The target was secondary thiamine-phosphate synthase enzyme.

Target sequence: MREFEINTPAEGFIDITDLVAAAVEAAAVQQGLCQIFVPHTTAAVTINENADPDVVRDMLAALAEMAPRLPYRHREGNSLAHVKSSLLGCSVTVPIVAGRLWLGRWQGIYFCEFDGPRRRKFVVNIVGA

Starting nanobody, numbered sequentially along its chain: QVQLQESGGGLVQAGDSLRLSCTTSGSTSDIKLFGWFRQAPGEEREFGASIYGDNIASYADSVKGRFTISRDNAKNTVYLQMNSLKAEDTAVYYCAAARLGGLLTLDRTEYWGQGTQVTVSS

Backbone model:
Amino acid sequence: MREFEINTPAEGFIDITDLVAAAVEAAAVQQGLCQIFVPHTTAAVTINENADPDVVRDMLAALAEMAPRLPYRHREGNSLAHVKSSLLGCSVTVPIVAGRLWLGRWQGIYFCEFDGPRRRKFVVNIVGA
Amino acid sequence: QVQLQESGGGLVQAGDSLRLSCTTSGSTSDIKLFGWFRQAPGEEREFGASIYGDNIASYADSVKGRFTISRDNAKNTVYLQMNSLKAEDTAVYYCAAARLGGLLTLDRTEYWGQGTQVTVSS
Repeated sequence: MREFEINTPAEGFIDITDLVAAAVEAAAVQQGLCQIFVPHTTAAVTINENADPDVVRDMLAALAEMAPRLPYRHREGNSLAHVKSSLLGCSVTVPIVAGRLWLGRWQGIYFCEFDGPRRRKFVVNIVGA
Repeated sequence: QVQLQESGGGLVQAGDSLRLSCTTSGSTSDIKLFGWFRQAPGEEREFGASIYGDNIASYADSVKGRFTISRDNAKNTVYLQMNSLKAEDTAVYYCAAARLGGLLTLDRTEYWGQGTQVTVSS
């Protein structure tokens, strides 16, 4: 298990693909699974296109519309960030094949911040087959 | 070629704080991974902390919570803020850099500084 600290913006997606790929290569696991886990309730991790930055821009705009404004009871006032966190999820798993992340041509791994700026954590777990 | 120059070492008392600096120069545009290793007398160099870009950090368990790595791109400087220092933190601290990967290890480090002595008296 490898733990990372990340300083995040107020809201946004941070491309962590290269860092995760390097961690997989260093682990020297030829076949297996790589899990990325975000131990936070107002942040998330997701896999989506990292070639066109407009994809992330569109996703952030759409998520803002999908999280309804309701008379939420949570005293911290950040219920929308909790909703967005649950919509995307707190983990992704990528196969390891031939010592590398088996990602499609367009796929990147994003750390997603919905209630920043903050100092956050994520972990990379690598399990051999 | 990349050059790394450490500064800020010295003699302090247990419980004190100290900030190390590492000024980077040369062809650094493809270098995204910087960090600090330390070497106590009679020991091998061991990983202390690393920073990828300017916002993603990793720490050895022995320094987690006490040390903070940061980078100021405008000044081409990497910092190590060391708080709550202990006698076992006594070591030569080396700035390190690499082009490869998101992990800084002894065998993947491409550039080293000359080192700066940190001595923590009890």

All structures here were predicted, and every outcome was computed from their interfaces rather than measured.

The first mutant combined N55→L, A57→I, Y59→G and R108→K in the nanobody, and scored far below the starting design, its parent. In the parent's CDR2, N55 and A57 made backbone-to-backbone hydrogen bonds with target strand residues N7 and E5, respectively, while Y59 lay against E5. R108, in CDR3, grazed target E25. The mutant could not be placed reliably, and no single mutation could be blamed.

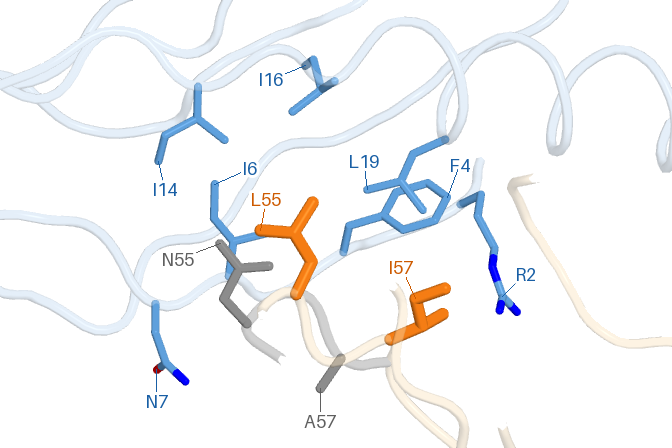
N55→L and A57→I near target F4, I6 and N7, with old side chains gray, new ones orange and target residues blue. Each close-up shows one of several predicted models, with close polar atoms joined by dashes; the discussion ignores those that don't recur across predictions.

Together, Y52→F, S58→M, G102→L and R108→K scored below the parent. Binder F52 still met target L19, and M58 still met target F4. G102 had skimmed target F4, L19 and A22, whereas leucine skimmed A22 and E25, and K108 lost the arginine's faint contact. These modest shifts did not clearly explain the decline.

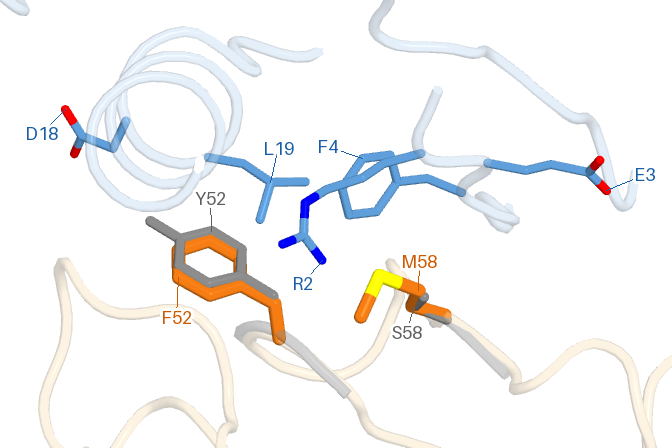
S58→M and Y52→F beside target F4 and L19.

Y52→K alone put the score far below the parent's. The tyrosine had rested on L19 in a target helix, and with lysine no dependable binding mode emerged. A charged, flexible side chain was probably a poor replacement for a ring covering a hydrophobic leucine.

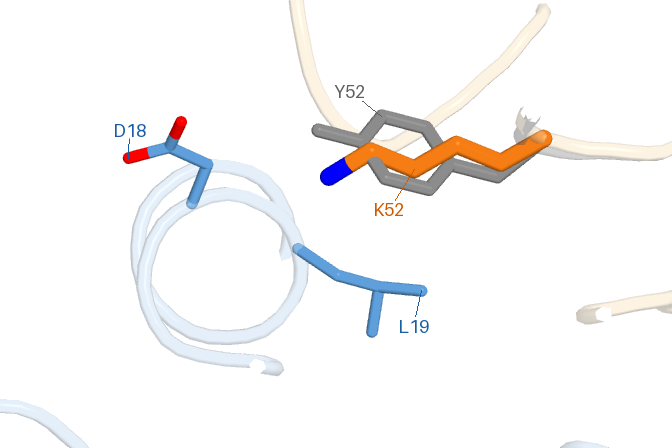
Y52→K beside target D18 and L19.

The N55→G mutant also scored far below the parent. Its placement became uncertain, even though the asparagine's hydrogen bond to target N7 had used backbone atoms that glycine shares. Glycine's flexibility may have unsettled the loop shape that presented those atoms.

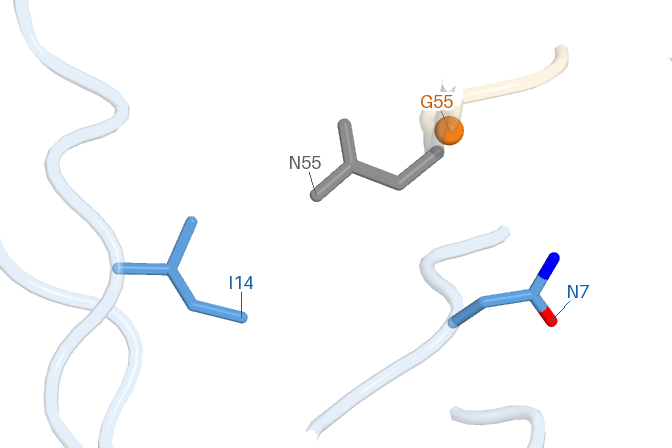
N55→G near target N7 and I14, with the mutant overlaid on the parent's pose.

With Y59→S, the score fell below the parent's. Tyrosine had leaned against target E5, while serine kept no consistent contact, presumably because it was too short to reach.

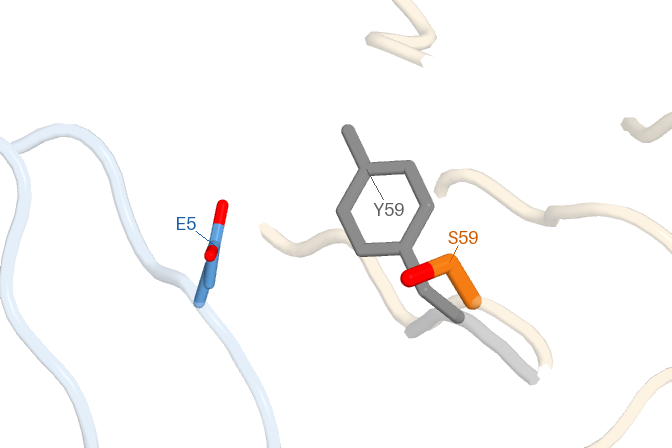
Y59→S beside target E5.

A mutant carrying Y52→Q, A57→L, S58→N and G101→V came in below the parent. Binder Q52 stayed against target L19, L57 added packing to its backbone bond with target E5, and V101 reached target D18. However, N58 only brushed target E3 and F4. Unmutated residues were affected too: binder I56 lost target F122, and binder L103 lost target A23 and A26. These losses may have outweighed the local gains.

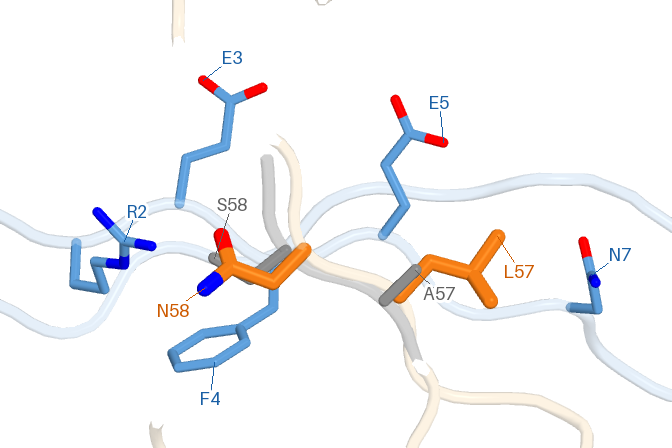
A57→L and S58→N near target E3, F4 and E5.

S58→K scored far below the parent. Serine had sat against target F4, and the lysine mutant had no trustworthy pose. Repulsion from nearby target R2 was one plausible cause.

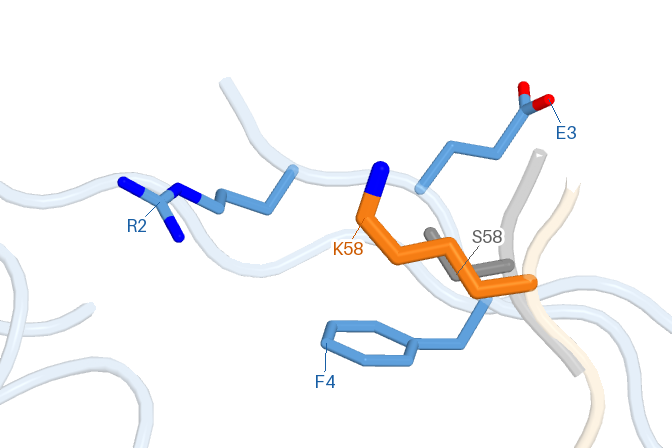
S58→K near target R2, E3 and F4.

A57→M scored above the parent and was carried forward. Methionine preserved the backbone hydrogen bond with target E5 and also nestled against that residue, as alanine had not. Glutamate has a nonpolar stem beneath its charged tip, which a longer hydrophobic side chain can cover. Leucine had made a similar contact earlier, where the accompanying mutations may have masked any benefit.

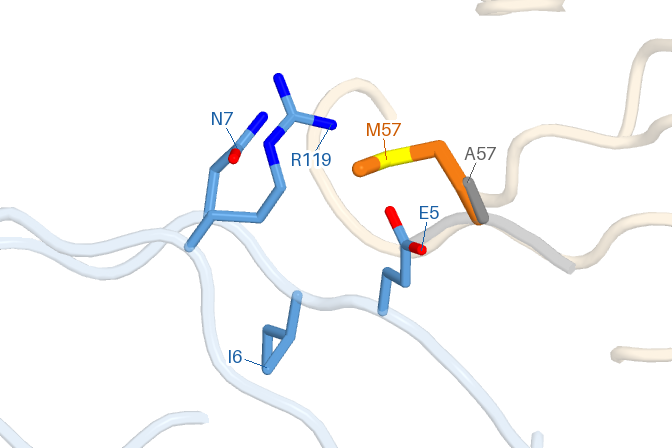
A57→M among target E5, I6, N7 and R119.

On the new M57 parent, I56→V, Y59→W, L103→Y and R108→Q lowered the score sharply. Valine retained isoleucine's hydrophobic target partners, F4, I6, L19 and F122, and W59 remained on target E5. Y103 kept target R2 and A23 but lost F4, while Q108 gave up a faint contact with target E25. The smaller valine may have filled the hydrophobic patch less well, but the contacts did not account for so large a drop.

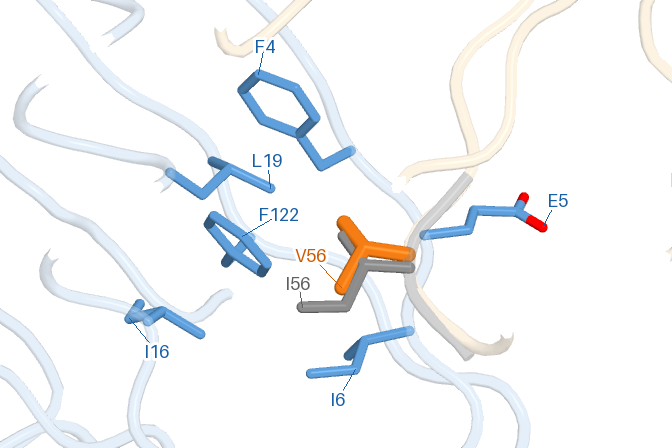
I56→V among target F4, I6, L19 and F122.

Y59→F scored about level with the parent and was not retained. Phenylalanine lay against target E5 just as tyrosine had. Alongside the serine result, this suggested that the ring mattered and its hydroxyl was dispensable.

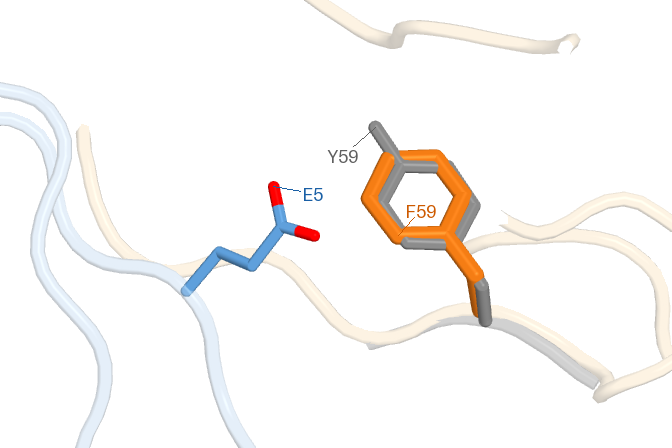
Y59→F beside target E5.

L103→V left the score essentially unchanged, so leucine stayed. Both side chains contacted target R2 and A23, with valine trading F4 for A26. This largely nonpolar surface seemed to accept either aliphatic residue.

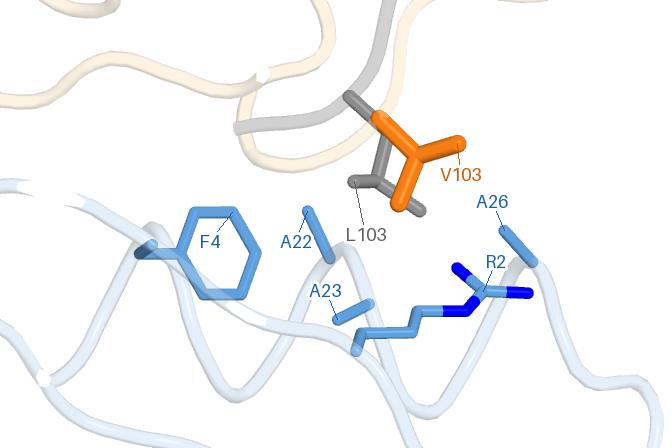
L103→V near target R2, F4, A23 and A26.

The combination of L33→A, D54→Y, S58→Y and G101→T scored above the parent and replaced it, with all four mutations joining M57. Where serine had contacted only target F4, Y58 spread across R2, E3 and F4 and hydrogen-bonded to R2. Binder positions 33 and 54 had no persistent target contact before or after, and T101 only grazed target D18 and A22. Tyrosine's broad ring and polar tip appeared well suited to this mixed aromatic and charged stretch, but no mutant isolated its contribution.

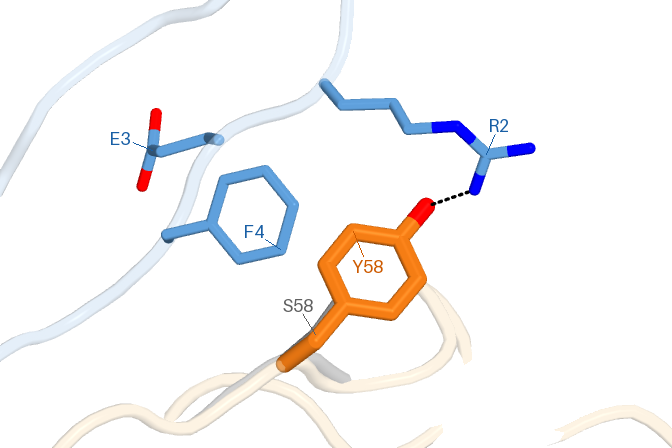
S58→Y alongside target R2, E3 and F4.

Introducing M57→L, Y58→D, G102→N and L103→P sent the score far below that of the updated parent. The parent's M57 and Y58 had lined the target strand, G102 had skimmed the helix, and L103 had spanned target R2, F4, A22, A23 and A26. No reliable complex was predicted for the mutant. Removing the ring at 58 or constraining CDR3 with proline could each have contributed.

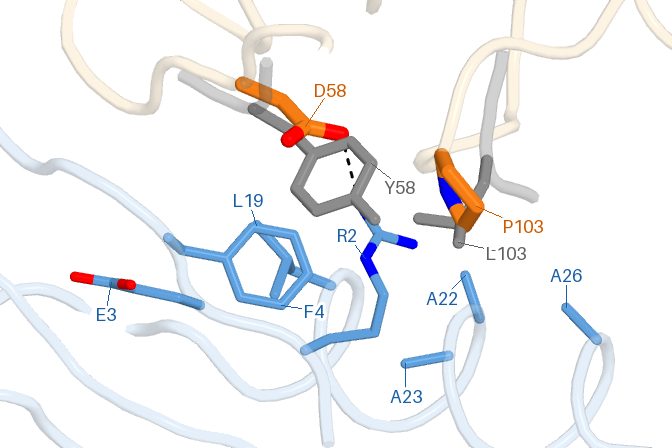
L103→P and Y58→D near target R2, E3, F4 and A23.

The T109→V mutant scored on a par with the parent and was set aside. Neither side chain engaged the target consistently, which probably explained why exchanging a hydroxyl for a methyl mattered so little.

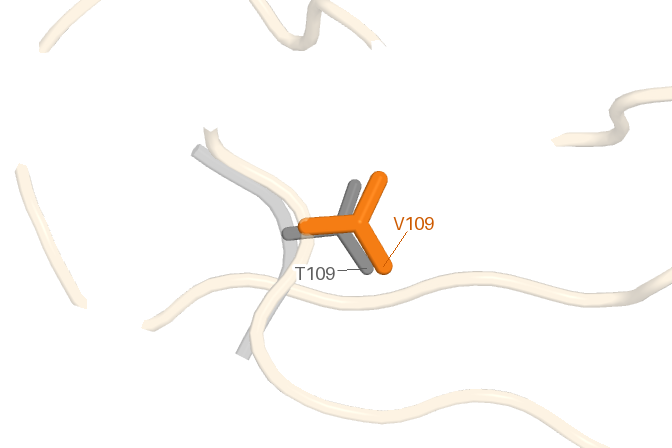
T109→V, with no target residue close enough to be drawn.

Y52→K, N55→T, I56→F and Y59→R together landed far below the parent. The original residues had engaged target L19, N7, the hydrophobic patch around I6, and E5, respectively, whereas the mutant's position was unresolved. Y52→K had been similarly damaging alone, so this result said little about the other three mutations.

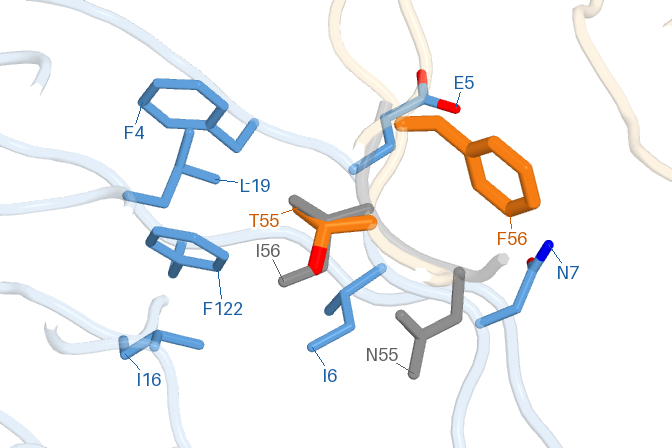
I56→F and N55→T near target F4, I6, N7 and L19, with the mutant overlaid on the parent's pose.

With Y58→E, T101→A, L103→V and R108→W, the mutant scored below the parent. E58 formed a salt bridge with target R2 and kept F4, but lacked tyrosine's packing along R2 and E3. Position 101 remained marginal, and V103 held only target A22 and A26. W108 settled against target A26, giving up the salt bridge that R108 made with target E25 in this parent. The new charge pair apparently did not compensate for the combined losses.

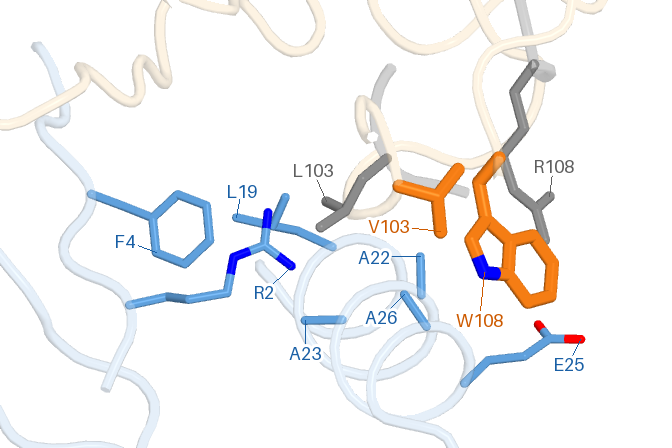
L103→V and R108→W near target A22, A23, E25 and A26.

The best design overall carried L33→A, D54→Y, A57→M, S58→Y and G101→T. It scored far above the starting nanobody, and its interface was predicted with confidence.

Final sequence: QVQLQESGGGLVQAGDSLRLSCTTSGSTSDIKAFGWFRQAPGEEREFGASIYGYNIMYYADSVKGRFTISRDNAKNTVYLQMNSLKAEDTAVYYCAAARLTGLLTLDRTEYWGQGTQVTVSS

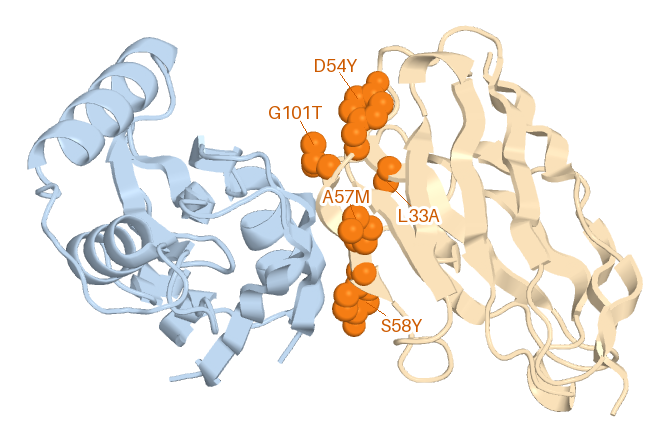
The whole final complex, with the target pale blue, the binder pale orange and side chains that differ from the start as orange spheres.

The predictions favored a binder whose CDR2 ran along the target strand from R2 to N7, held by backbone hydrogen bonds from N55 and M57. Methionine at 57 added packing against target E5 and was the only mutation shown to help by itself. Binder I56 occupied the hydrophobic patch of target F4, I6, L19 and F122, with Y52 also covering L19. An aromatic ring suited position 59, and tyrosine at 58 made the broadest contacts seen there, though its benefit was tested only in combination. In CDR3, an aliphatic residue at 103 linked the target's strand and helix. Salt bridges from binder R108 to target E25 and from framework K64 to target E3 completed the modelled interface.

The clearest things to avoid were lysine at binder position 52 or 58, glycine at 55, and shrinking the ring at 59 to serine. Acidic residues at 58, replacements for I56 and proline at 103 appeared only in lower-scoring combinations, so the case against them was less certain.